Side-chain substitutions in a minibinder for a UPF0033 domain

The target is a bacterial UPF0033 domain-containing protein.

Target sequence: MKYDHFIDAKGKGMCCSTPVTLLSKEFKHVKSGEIVLVVSDRVAMIKDIPAYCSLTKHELIKQEEKDGLLQFWIKKN

Starting binder sequence: NRLNRAKRLFRRTKRMVRRRVREAGKEEAMEIVDEFLEVIKKNIEKAEEAEGKSEGEVERAVDNVLRQIRVFLQIVDLLLDPND

Here is the predicted structure of the unmutated complex.
């Protein structure tokens, strides 16, 4: 699936840096309508990324698990 | 109960965050913060609507509210970060 920005959040999810915080930082530089792909190995992101999208009103286009990695395609509104 | 605790946490979070934004002099962020707070408030209302009908629905809604508050605080910390 096509994307405009990529975030490798593998190994993130503890104290100082989480996939949500990395996503929020990247979204400052993302234009409306662009798609960000986030990759995480943290099971908590199954619920945290949808919560982020719901809170920020961005669109979670697709969520997929492959080889133990979670992939989220998020469109900035 | 858990719903009442979530509601109290939301009220405290709202007061604290709005104070932080005001004290940081970042009034441009206040509208965004208030929009986030409204989303969380609507989820609290969903939990209230489920009260007395389905304990599972209430528990799920409360879990979502608590998760949204946690995510919200992470976003607020980024909005108010002076090194941003």
């Amino acid at each position: 699936m096509k994307y405009d920005h990529f975030i490798d959040a593998k190994g993130k999810g503890m104290c100082c840096s989480t996939p949500v915080t990395l996503l929020s930082k990247e979204f400052k530089h993302v234009k409306s309508g662009e798609i960000v792909l986030v990759v995480s190995d943290r099971v908590a992101m199954i619920k945290d990324i949808p919560a982020y999208c719901s809170l920020t009103k961005h669109e979670l286009i697709k969520q997929e698990e492959k080889d133990g990695l979670l992939q989220f395609w998020i469109k900035k509104n | 109960n858990r719903l009442n605790r979530a509601k109290r946490l939301f009220r405290r979070t709202k007061r604290m965050v709005r104070r932080r934004v005001r004290e940081a002099g970042k009034e441009e962020a206040m509208e965004i913060v208030d929009e986030f707070l409204e989303v969380i408030k609507k989820n609290i209302e969903k939990a209230e609507e489920a009260e007395g009908k389905s304990e599972g629905e209430v528990e799920r809604a409360v879990d979502n509210v608590l998760r949204q508050i946690r995510v919200f605080l992470q976003i607020v910390d980024l909005l108010l970060d002076p090194n941003d």

All structures and binding effects described here are computed, and none is measured.

What happens if the binder takes Ile40 to Phe, Gln68 to Ser and Val71 to Met together? Ile40 rests on the target's Leu55, Gln68 hydrogen-bonds to its Ser54, and Val71 lies against its Tyr52.

Prediction: The variant ranks far lower than the starting design, which stays the parent sequence. No reliable binding arrangement emerges, so contacts cannot show which substitution is responsible.

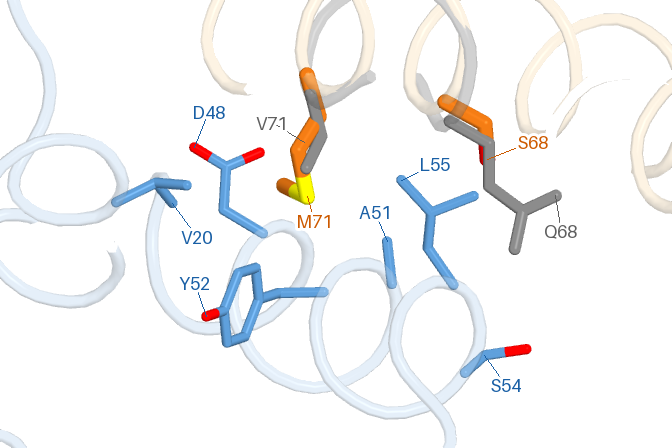
Val71 to Met and Gln68 to Ser near target Tyr52, Ser54 and Leu55, with old side chains gray, new ones orange and target residues blue. Here and below, any dashes link polar atoms that lie close in one sampled model; the text goes by what most predictions agree on, which may be fewer bonds.

What about Gln68 to His, Arg70 to Gly and Val71 to Trp, all in the binder's third helix? Gln68 and Val71 meet target Ser54 and Tyr52, while Arg70 forms a salt bridge with target Asp48.

Prediction: This set is computed to be strongly unfavorable, and its placement on the target is uncertain. Glycine cannot keep the salt bridge and tryptophan may crowd the interface, but neither effect is isolated.

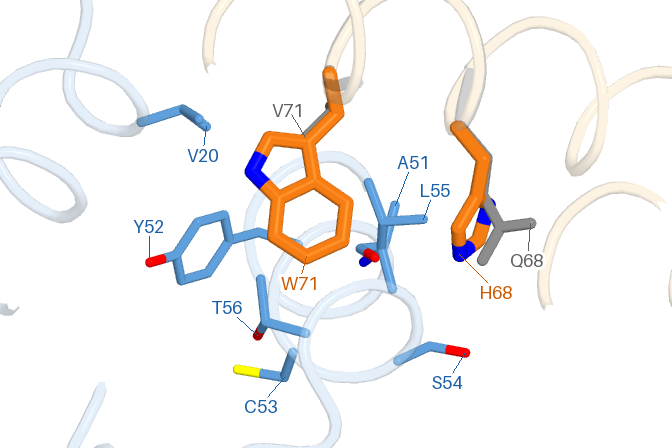
Val71 to Trp and Gln68 to His, overlaid on the parent's pose near target Tyr52, Ser54 and Leu55.

Binder Leu78, further along that helix, sits against target Thr21, Ser24 and Lys25. How does Leu78 to Val fare?

Prediction: It ranks far better and becomes the parent sequence. Valine keeps those neighbors, its backbone hydrogen-bonds to target Lys28, and binder Gln74 gains contact with target Val20. The shorter side chain probably lets the helices settle closer.

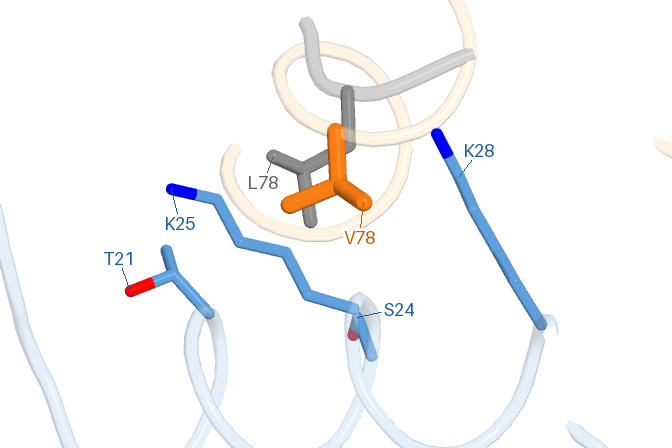
Leu78 to Val beside target Thr21, Ser24, Lys25 and Lys28.

With binder Val78 now meeting target Thr21, Ser24, Lys25 and Lys28, what does Val78 to Tyr do?

Prediction: Tyrosine is expected to hurt greatly, so valine stays. Ser24 and Lys25 remain in contact, but the Lys28 hydrogen bond disappears, and both this position and binder Gln74 lose Thr21. The ring seems too bulky here.

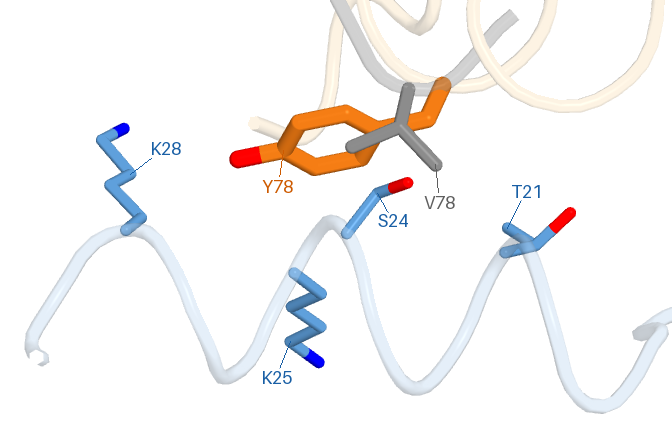
Val78 to Tyr beside target Thr21, Ser24, Lys25 and Lys28.

Binder Phe36, in the second helix, leans on target Leu55 and Thr56, while binder Arg67 touches target Lys47 and Ala51 and pairs with Asp48. What follows from Phe36 to Trp and Arg67 to Asp, plus Val78 to Asn at the Thr21 patch?

Prediction: The variant ranks far worse and is dropped. The binder docks differently: Trp36 reaches target Val20, Ser24, Tyr52 and Leu55, Asn78 hydrogen-bonds to target Asp48, and Asp67 has no lasting partner. Repulsion between Asp67 and Asp48 may contribute to the shift.

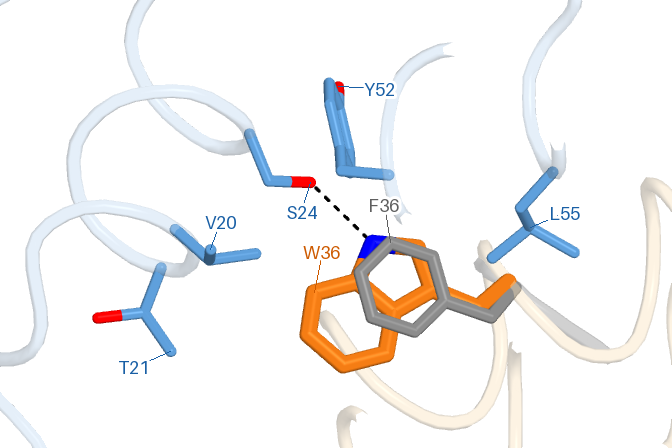
Phe36 to Trp near target Val20, Ser24, Tyr52 and Leu55, with the old binder overlaid on the new pose.

Binder Ile40, also in the second helix, contacts target Leu55. How does Ile40 to Arg compare?

Prediction: It ranks much lower, and isoleucine is kept. Arginine still touches Leu55, so contacts alone do not explain the drop. Placing a charge against a nonpolar side chain is a plausible cost.

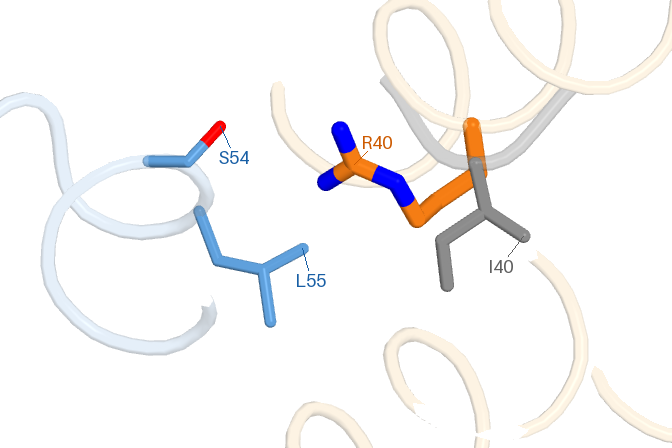
Ile40 to Arg beside target Ser54 and Leu55.

In the current parent sequence, binder Gln68 also lies against target Leu55. What is the effect of Gln68 to Leu?

Prediction: The substitution is computed to be favorable and is carried forward. Leucine contacts target Ala51 as well as Leu55, and its hydrocarbon side chain likely suits this nonpolar pair better than an amide does.

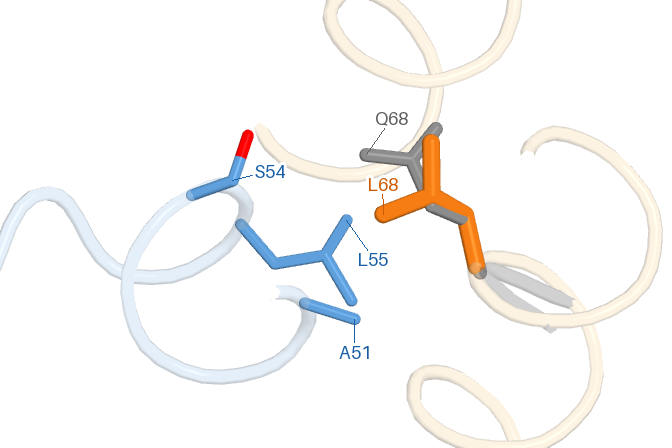
Gln68 to Leu beside target Ala51, Ser54 and Leu55.

What if Leu68 to Phe, Val78 to Ser and Asp84 to Tyr come together? Leu68 covers target Ala51 and Leu55, Val78 occupies the Thr21 patch, and Asp84, in the binder's tail, forms a salt bridge with target Lys28.

Prediction: The combination is expected to hurt badly and is set aside. Phe68 meets target Ala51 and Ser54, Ser78 hydrogen-bonds to target Ser24, and Tyr84 lies along Lys28. Binder Ile40 loses Leu55, and binder Arg67 loses its salt bridge to Asp48. These scattered losses suggest a disturbed fit, with no single substitution to blame.

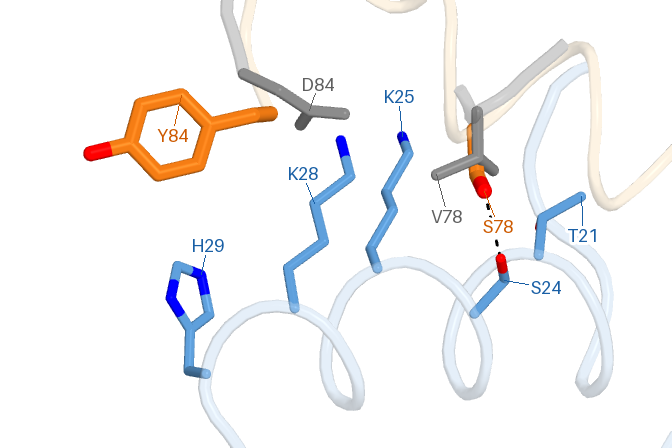
Val78 to Ser and Asp84 to Tyr near target Ser24, Lys25 and Lys28.

How does Asp84 to Asn do alone, removing the binder charge that pairs with target Lys28?

Prediction: It ranks about the same, and the parent sequence stands. Asparagine only grazes target Lys25 and Lys28, and binder Val78 loses its backbone hydrogen bond. Neither that bond nor the salt bridge appears essential.

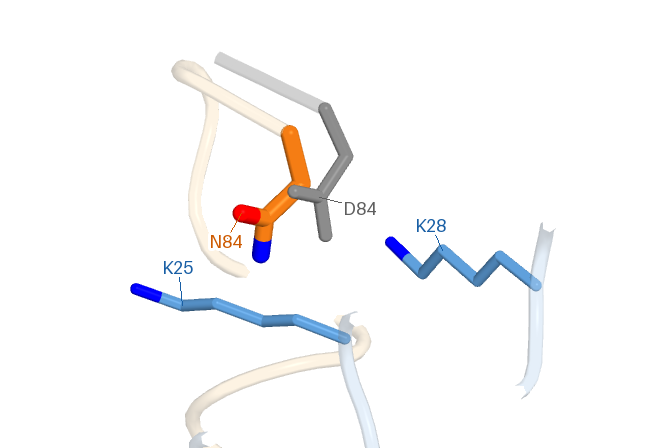
Asp84 to Asn near target Lys25 and Lys28.

Back where the binder meets target Thr21, Ser24, Lys25 and Lys28, what comes of Val78 to Ala?

Prediction: The change is computed to be roughly neutral, and valine remains. Alanine keeps Thr21 and Lys25, while binder Asp81 gains a salt bridge to Lys25. That may offset the lost contacts, and it fits a preference for small side chains here.

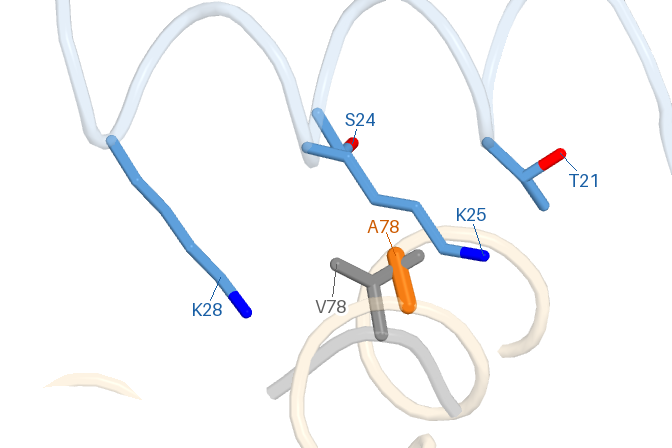
Val78 to Ala beside target Thr21, Ser24, Lys25 and Lys28.

Binder Arg67 pairs with target Asp48, Val71 nestles among target Asp48, Tyr52 and Leu55, and Val78 holds the Thr21 patch. Where do Arg67 to Val, Val71 to Met and Val78 to Gln leave the design?

Prediction: It ranks far lower and is not kept. No dependable pose is found, so the loss of arginine's charge and crowding by the longer side chains are only possible explanations.

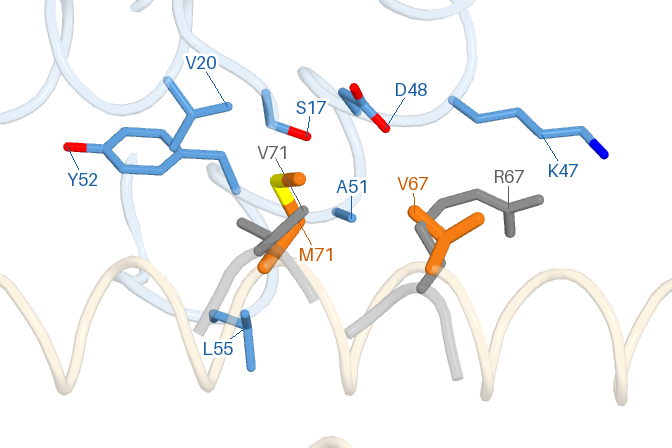
Val71 to Met and Arg67 to Val near target Lys47, Asp48, Tyr52 and Leu55.

What about Val71 to Ile alone, adding one carbon where the binder faces target Asp48, Tyr52 and Leu55?

Prediction: Little change is expected, and valine is retained. Isoleucine additionally reaches target Val20, but binder Leu68 and Ile75 lose Leu55, so gain and loss may cancel.

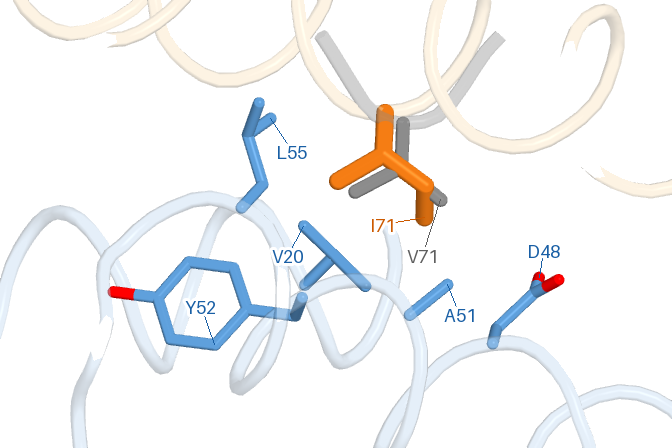
Val71 to Ile among target Val20, Asp48, Tyr52 and Leu55.

Binder Phe36 touches target Leu55 and Thr56, Leu79 in the third helix has no regular target partner, and Asp84 pairs with target Lys28. How do Phe36 to Met, Leu79 to Glu and Asp84 to Gln fare together?

Prediction: They are expected to help, and this variant becomes the parent sequence. Met36 keeps Leu55, Glu79 brushes Lys28, and Gln84 rests on target Lys25. The contacts do not clearly explain the gain, and no substitution can be credited alone, though glutamate may suit the nearby lysines.

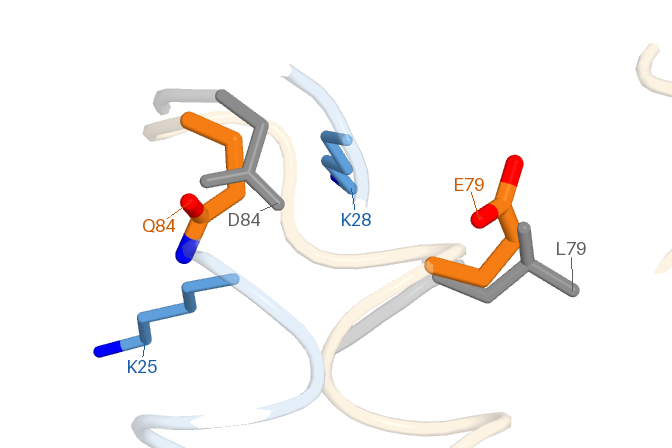
Asp84 to Gln and Leu79 to Glu near target Lys25 and Lys28.

Binder Leu68 still contacts target Ala51 and Leu55. What does Leu68 to Phe do by itself?

Prediction: The variant ranks about level with the parent sequence, so leucine stays. The ring keeps both partners and adds target Ser54, suggesting room here for a larger hydrophobic group.

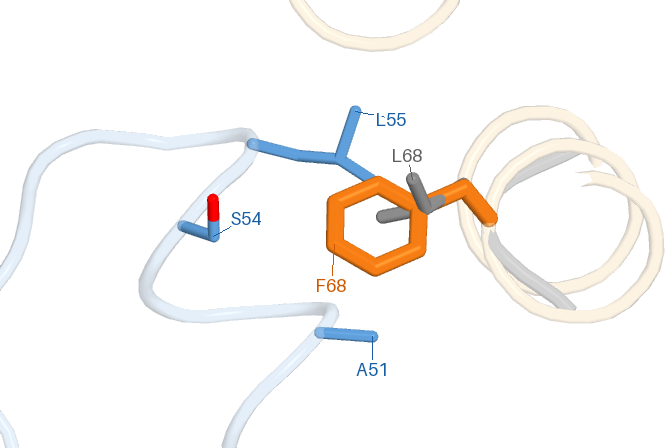
Leu68 to Phe beside target Ala51, Ser54 and Leu55.

Lys14, in the binder's first helix, makes no sustained contact with the target. What follows from Lys14 to Arg?

Prediction: It is computed to be about neutral and is not adopted. Arginine also stays clear of the target and preserves the charge, which probably explains the result.

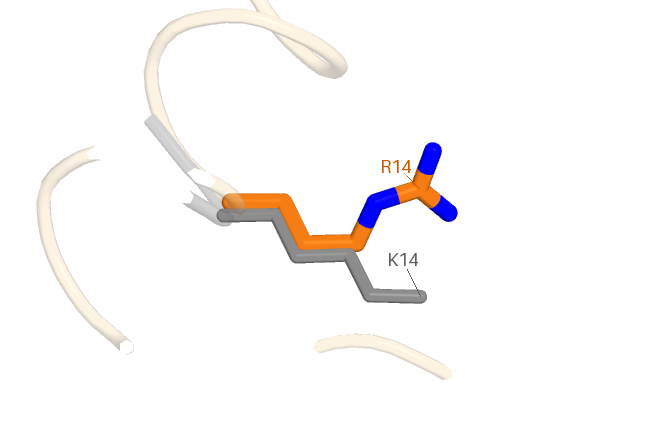
Lys14 to Arg, with no target residue near enough to draw.

Binder Glu79 makes only glancing contact with target Lys28. How does Glu79 to Asn compare?

Prediction: The ranking hardly moves, and glutamate stays. Asparagine skims Lys28 in the same way, so a negative charge seems unnecessary here.

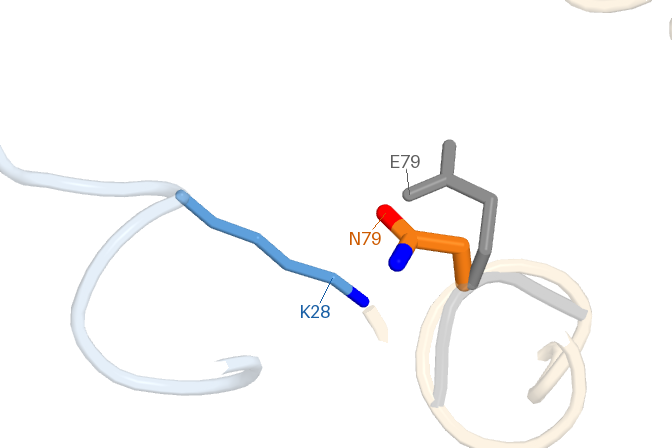
Glu79 to Asn near target Lys28.

Binder Met36 lies against target Leu55. What happens with Met36 to Ala?

Prediction: It is expected to make little difference, and methionine is kept. Alanine still reaches Leu55, suggesting that a long side chain adds little at this position.

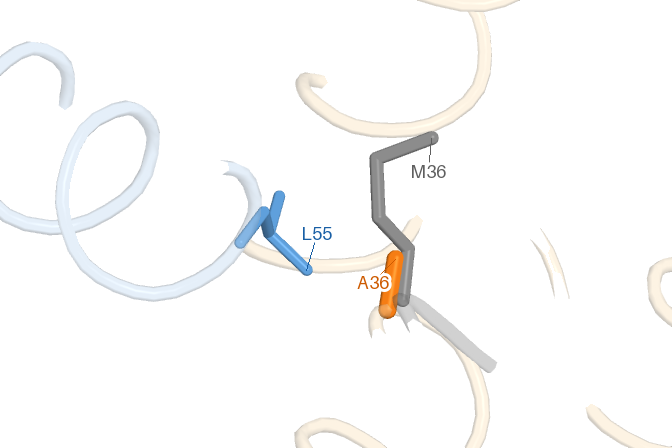
Met36 to Ala beside target Leu55.

Binder Val71 now touches target Asp48, Ala51, Tyr52 and Leu55. What is the effect of Val71 to Phe?

Prediction: The variant ranks worse, so valine stays. The ring gains target Val20 but gives up Leu55. Binder Arg70 loses its salt bridge to Asp48, and binder Gln74 trades packing against target Thr21 for Thr18. The extra bulk probably displaces neighboring contacts.

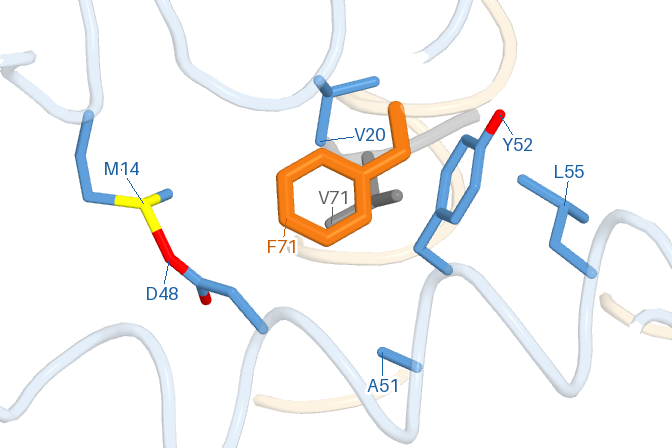
Val71 to Phe among target Val20, Asp48, Ala51, Tyr52 and Leu55.

The best design overall carries Phe36 to Met, Gln68 to Leu, Leu78 to Val, Leu79 to Glu and Asp84 to Gln. It ranks far higher than the start, and its interface is predicted with confidence.

Final binder sequence: NRLNRAKRLFRRTKRMVRRRVREAGKEEAMEIVDEMLEVIKKNIEKAEEAEGKSEGEVERAVDNVLRLIRVFLQIVDVELDPNQ

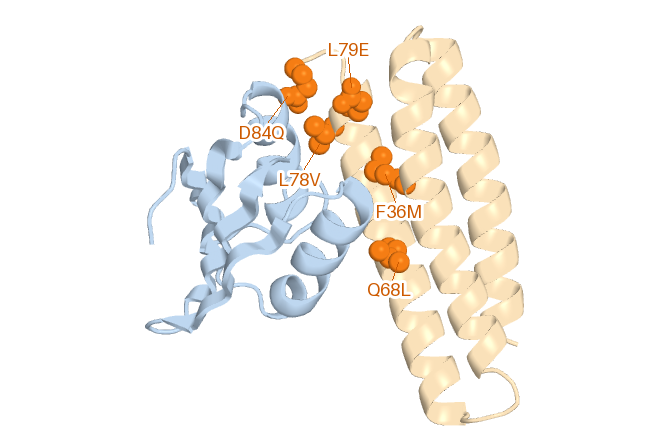
The final complex, with the target pale blue, the binder pale orange and side chains that differ from the start as orange spheres.

The predictions favor a binder whose third helix carries most of the interface. Binder Leu68, Val71 and Ile75 cover the target's Ala51, Tyr52 and Leu55 patch, with Met36, Val39 and Ile40 closing around Leu55 from the second helix. Binder Arg67 and Arg70 pair with target Asp48, and Gln74 hydrogen-bonds to target Thr18, although none of these polar residues is tested alone.

The favored side chains are small and nonpolar at binder position 78 (valine or alanine), compact and branched at 71 (valine or isoleucine), and hydrophobic at 68 (leucine or phenylalanine) and 40 (isoleucine). Positions 36, 79 and 84 appear more tolerant. The predictions argue against aromatic rings at 71 or 78, and against arginine at 40, beside the target's Leu55.